Side-chain replacements in a nanobody against UPF0102 protein HC341_14435

The starting design is a 125-residue nanobody that sets its CDR2 and CDR3 loops against a helix and neighbouring strands and loops of the target, UPF0102 protein HC341_14435 from Gammaproteobacteria. Nothing here is tested at the bench: all structures and binding effects are model predictions.

Target sequence: MTDSSRRERGRTQEERARRYLEGQGLHLRERNFLARGGELDLIMDHGDTLVFVEVRFRADARHGGALASIGRGKQQRIIRAALAYLQQRRLDRPCRFDVVALDDDNLEWIRDAFQAD

Starting nanobody: QVQLVESGGGLVQAGGSLRLACIASGRASSIKAMAWFRQAPGKEREFVAAIILKLDYTYYGESVKGRFTISRDNAKNTVYLQMNRLKPEDTAVYFCAATERRFFLAERPESYAFWGQGTQVTVSS

Backbone model:
């Protein structure tokens, strides 16, 4: 699998997540925001709350429970990127971190999947 | 219930260096970030630098980027500001600030609930 094919597959899964979440009342602000030491997949509005969504593709359903527990290193990178986003866009709003876990057949949306502590 | 005390201010010649310290006491374990602001006579309070304590992630005001470094002591509730290549325009009272907020705009004074008394830094030409 080439790097280009991997990136295309990742964009497809992000689009599945985006479409699902917009159907749930969230609205896309931005995607694929890059900051020093981190990246944000989807950045969405849910009412007054700014939602940072990590999109994960899983081929093995046995890891479904572990998806709610993103490793601490990855959580820190996402939190750093979120804080950078707030500074760059000058946003002062309540924030939340969600995870969308996908495989070929299933999509799971985990609201408030981890805290910024 | 959080007290912040600055130290390390003084008189220094242009081109010189100075290190400020800010010690947090009281219920300091609730603090998520600490910052430095400065205020010159007749001017508004200006953001200098901030650090997210748990992540050691830092932000700098444009006028000090590359010259100042904010850091912390992991064993203490102390944050430092190392100021290098000082200029007369760096002359100001430097204030330590702290917030319990998880999400905030680092440059805005309103993000910070706790403030120190300030320490004078004077840079002579």

Numbering is sequential along each chain and follows no antibody scheme. In CDR2, Ile52, Leu55, Tyr57 and Tyr59 lie along the helix that carries target Gln76, Arg80, Leu83 and Gln87. In CDR3, Phe103 reaches a hydrophobic patch, while the backbone at Phe104 and Ala106 hydrogen-bonds to target Gln87. Binder Glu107 pairs with target Arg90, and binder Arg101 and Arg108 with target Asp92. This is the initial reference, the best design so far, on which replacements are made.

The first design, Arg102→Asp in CDR3, gives a large predicted gain. Aspartate keeps the contact with target Ala116 but gives up arginine's hydrogen bond to target Gln115, and sits near the like-charged target Asp117. Binder Phe103 picks up target Leu83, while binder Leu55 leaves target Gln76. These contacts do not readily explain the gain. The design becomes the reference.

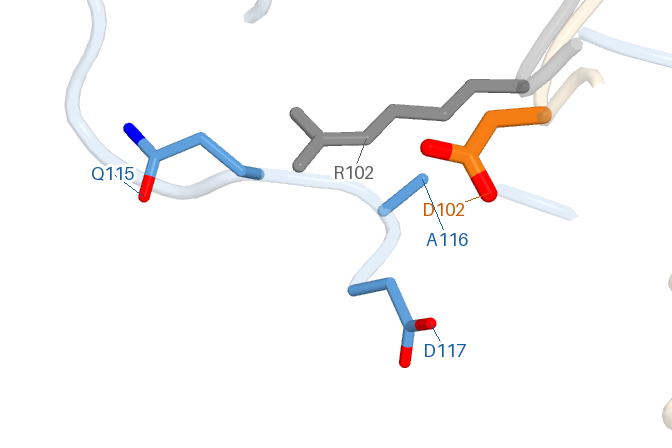
Arg102→Asp beside target Gln115, Ala116 and Asp117, with the old side chain gray, the new one orange and target residues blue. Each close-up shows one of several predicted models, with close polar atoms joined by dashes; the description keeps to bonds found in a majority of the models.

Glu107→Leu in CDR3 ranks far worse. Leucine cannot reproduce glutamate's salt bridge to target Arg90, which may be why the nanobody can no longer be placed reliably. Glu107 stays.

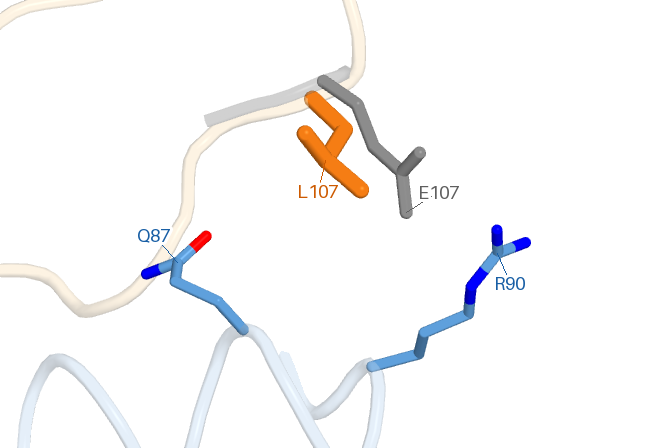
Glu107→Leu laid onto the reference pose, with target Gln87 and Arg90.

Together, Ile52→Ala, Tyr57→Trp and Arg101→Tyr score far below the reference and are dropped. The original residues touch target Leu83, Arg80 and Asp92, respectively; the variant's pose is uncertain. Lost packing, added bulk or lost charge could each contribute.

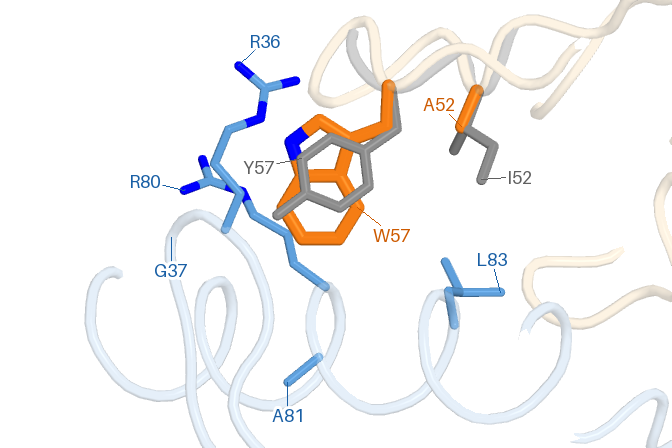
Ile52→Ala and Tyr57→Trp laid onto the reference pose, near target Arg36, Arg80 and Leu83.

With Phe103→Ile, predicted affinity falls sharply. Isoleucine still meets target Leu83, Cys95, Phe97 and Ala116 but misses Leu86, suggesting that it fills the patch poorly. Binder Arg101 also loses its salt bridge, while binder Tyr57 gains target Arg36. The reference stands.

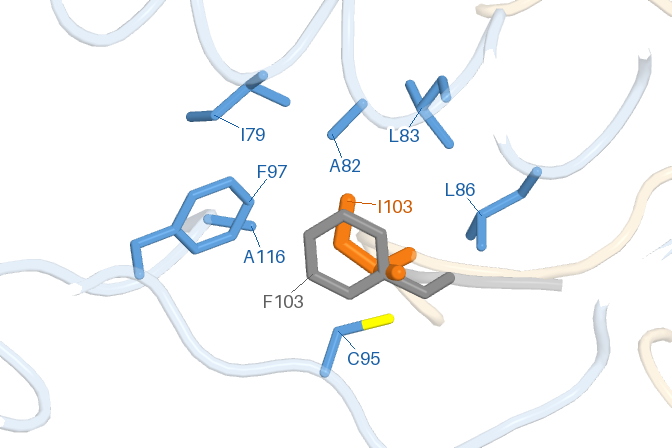
Phe103→Ile among target Leu83, Leu86, Cys95, Phe97 and Ala116.

Combining Tyr57→Phe, Phe103→Pro and Glu107→Arg brings a large predicted loss, and no dependable pose emerges. The changes remove a hydroxyl from the residue against target Arg80, take the aromatic ring out of the hydrophobic patch, and put a positive charge opposite target Arg90. Their effects cannot be separated, and none is kept.

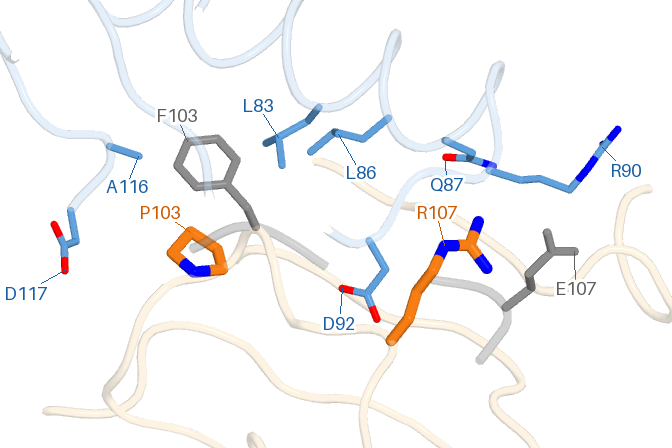
Phe103→Pro and Glu107→Arg, with target Leu83, Leu86, Gln87 and Arg90.

Arg101→Lys in CDR3 underperforms in silico and is set aside. Lysine keeps the charge but holds no lasting contact in place of the bridge to target Asp92, and binder Asp102 slips off target Ala116. Arginine's longer reach and broader charged group may suit this spot better.

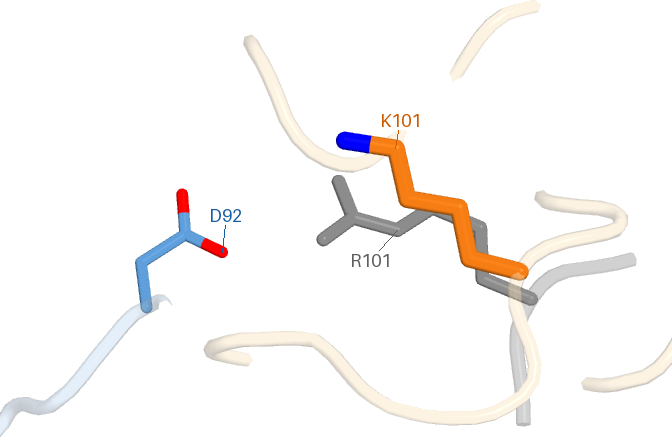
Arg101→Lys, with target Asp92.

Phe104→Arg in CDR3 ranks far below the reference, leaving the binding mode unresolved. Phenylalanine bonds to target Gln87 through its backbone, which arginine could also do, so the ring may matter for shaping the loop. Phe104 remains.

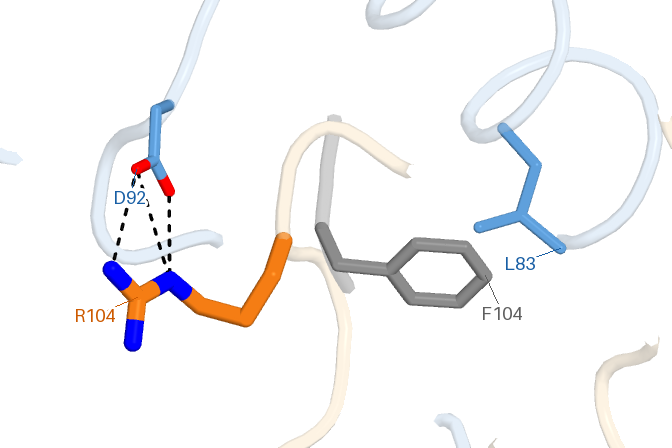
Phe104→Arg, with target Leu83 and Asp92.

Phe103→Leu outperforms the reference in silico. Leucine retains target Leu83, Leu86, Cys95, Phe97 and Ala116 and adds Ala82, while binder Phe104 settles against target Leu83. Leucine branches farther from the backbone than its isomer isoleucine, so shape seems to count for more than aromaticity. Binder Arg101 loses its salt bridge here too, making that an unlikely sole cause of isoleucine's result. Leu103 joins Asp102 in the reference.

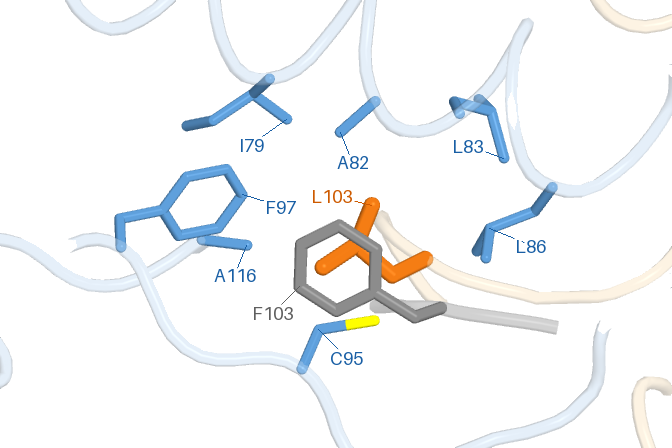
Phe103→Leu among target Ala82, Leu83, Leu86, Cys95, Phe97 and Ala116.

Asp102→Val produces a steep predicted loss. In the current reference, aspartate touches target Ala116 and hydrogen-bonds to the backbone of target Asp117; valine keeps only the former contact. Binder Phe104 also leaves target Leu83. In this setting, those losses apparently outweigh the return of binder Leu55 to target Gln76 and of the Arg101 bridge. Asp102 is retained.

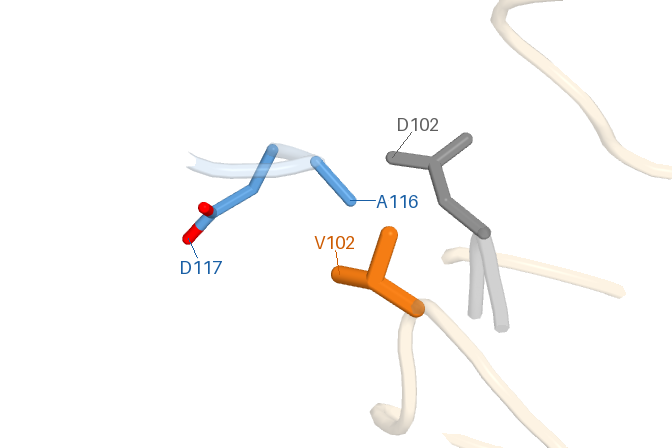
Asp102→Val, with target Ala116 and Asp117.

Leu55→Tyr in CDR2 scores about level with the reference. Leucine here rests on target Arg80, Leu83 and Ala84, whereas tyrosine keeps Arg80 and hydrogen-bonds to target Gln76. Packing seems to be traded evenly for a polar contact, and Leu55 stays.

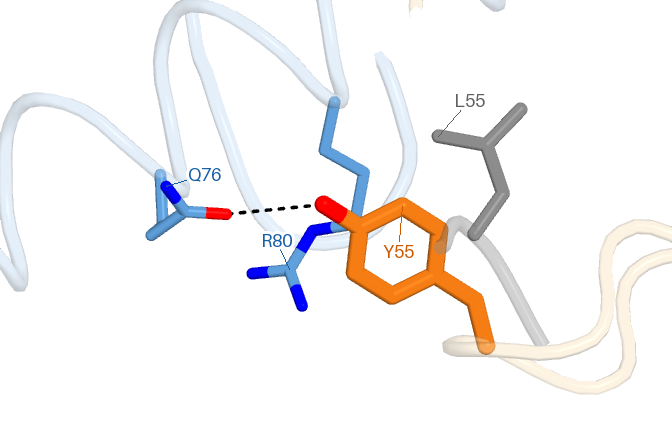
Leu55→Tyr, with the old binder laid onto the new pose beside target Gln76 and Arg80.

For Phe104→Val, predicted affinity falls a long way. The backbone bond to target Gln87 survives, but contact with target Leu83 goes. Binder Leu103 loses target Ala82, and binder Leu105 loses target Leu91 and Asp92, as though the ring had braced its neighbours. New hydrogen bonds from binder Lys54 and Leu55 do not compensate, and valine is not kept.

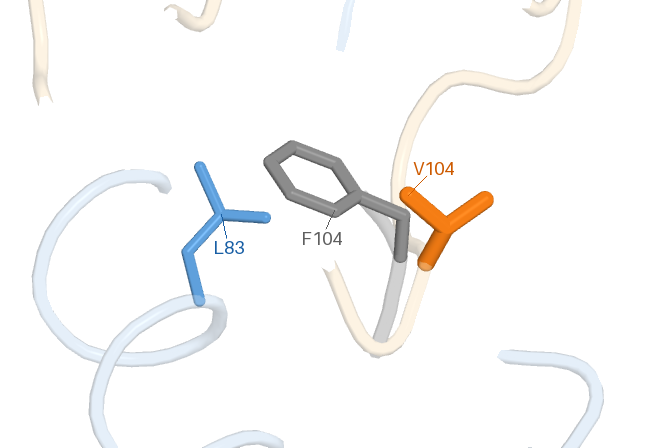
Phe104→Val, with target Leu83.

Ile52→Val in CDR2 ranks worse, so the reference holds. Isoleucine now lies against target Gln87, while valine, one carbon smaller, meets target Leu83 instead, perhaps fitting the helix less snugly.

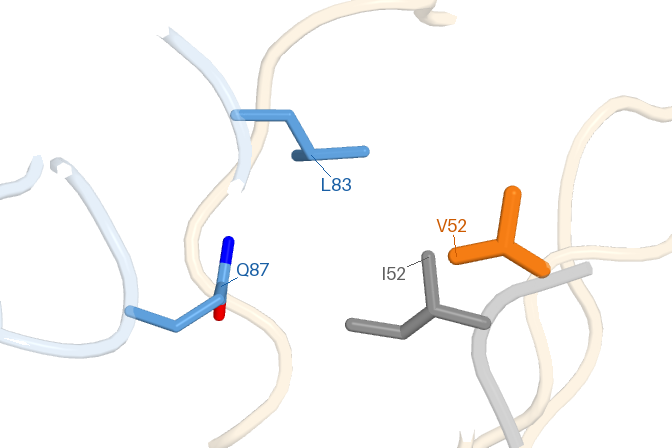
Ile52→Val, with target Leu83 and Gln87.

Ile52→Thr scores far below the reference and is also dropped. The nanobody adopts a different pose, with threonine touching and hydrogen-bonding to target Glu108 instead of resting on Gln87. A smaller, polar side chain probably supports the original arrangement poorly.

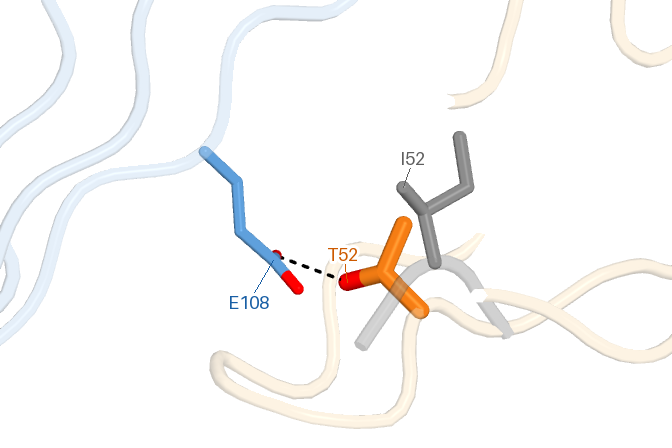
Ile52→Thr, with the old binder laid onto the new pose beside target Glu108.

Glu107→Ile underperforms heavily in silico and yields no trustworthy placement. As with leucine, a hydrophobic residue removes the charged partner of target Arg90, strengthening the case that this salt bridge matters. Glutamate is kept.

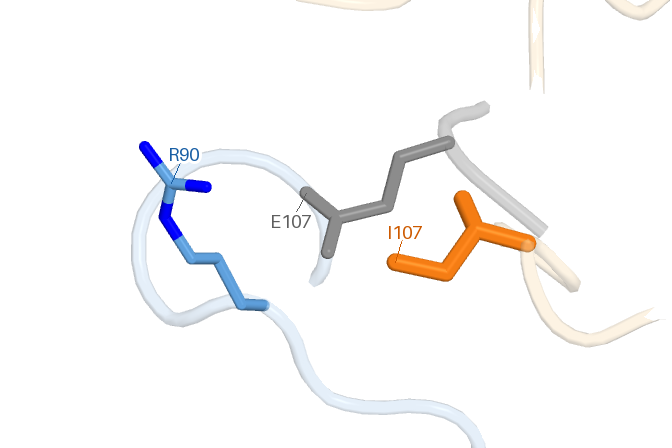
Glu107→Ile, with target Arg90.

Phe104→Ser gives a large predicted loss and is discarded. Serine has no ring to lay against target Leu83, and the pose is too uncertain to say whether the bond to target Gln87 persists. Like arginine and valine, it points to a need for hydrophobic bulk here.

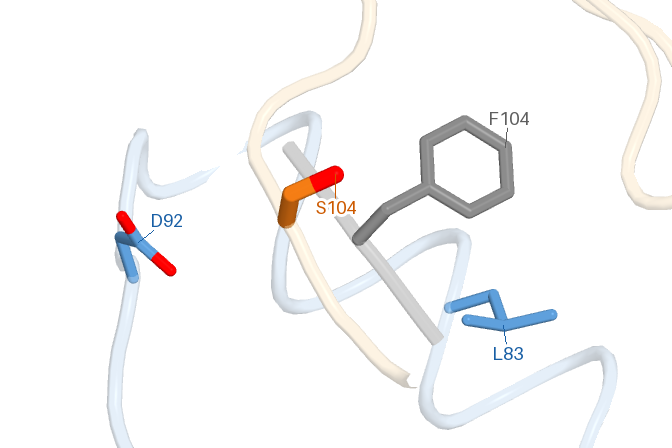
Phe104→Ser, with target Leu83 and Asp92.

With Asp102→Val, Ala106→Leu and Ser111→Asn together in CDR3, predicted affinity rises. Val102 loses the hydrogen bond to target Asp117 but lies against both that residue and Ala116. Leu106 keeps the backbone bond to target Gln87 and adds packing there. Asn111 hydrogen-bonds to target Asp92, whereas serine has no consistent partner. Binder Leu55 and Tyr57 gain contacts along the helix, although Phe104 leaves target Leu83. Since Val102 alone ranks far worse, one or both companions presumably offset it or alter its setting. All three are carried forward.

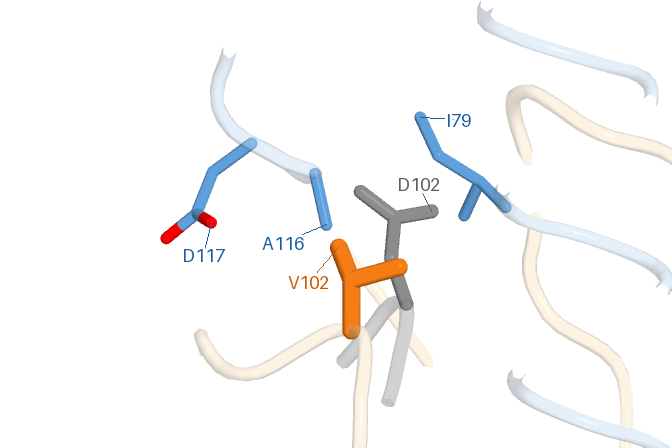
Asp102→Val in the combined design, with target Ile79, Ala116 and Asp117.

This is the best design overall, carrying Arg102→Val, Phe103→Leu, Ala106→Leu and Ser111→Asn relative to the start. It ranks far better than the starting nanobody, and its interface is predicted with confidence.

Final nanobody: QVQLVESGGGLVQAGGSLRLACIASGRASSIKAMAWFRQAPGKEREFVAAIILKLDYTYYGESVKGRFTISRDNAKNTVYLQMNRLKPEDTAVYFCAATERVLFLLERPENYAFWGQGTQVTVSS

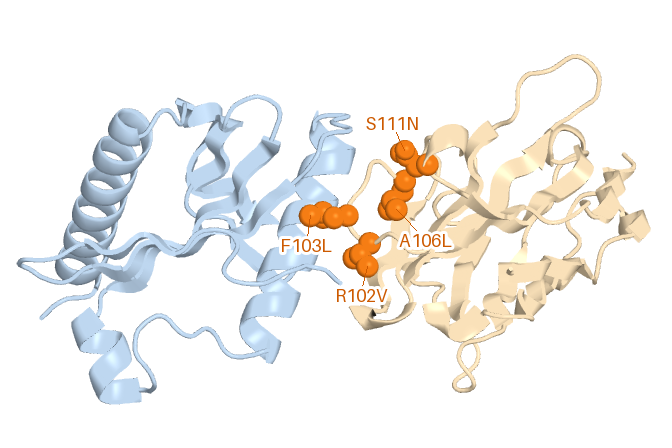
The whole final complex, with the target pale blue, the binder pale orange and side chains that differ from the start as orange spheres.

The predictions favor a binder that fills the hydrophobic patch formed by target Ala82, Leu83, Leu86, Cys95, Phe97 and Ala116, best done among the residues tried by leucine at binder position 103. Around it, they favor phenylalanine at 104, backbone hydrogen bonds from 104 and 106 to target Gln87, and glutamate at 107 opposite target Arg90. Target Asp92 is met by binder Arg108 and Asn111, the latter supported only as a set with Val102 and Leu106. Along the target helix, binder position 52 prefers isoleucine, while 55 accepts leucine or tyrosine. In the binder, the predictions argue against hydrophobic residues at 107, small or charged ones at 104, smaller or polar ones at 52, isoleucine at 103, lysine at 101, and exchanging Asp102 for valine on its own.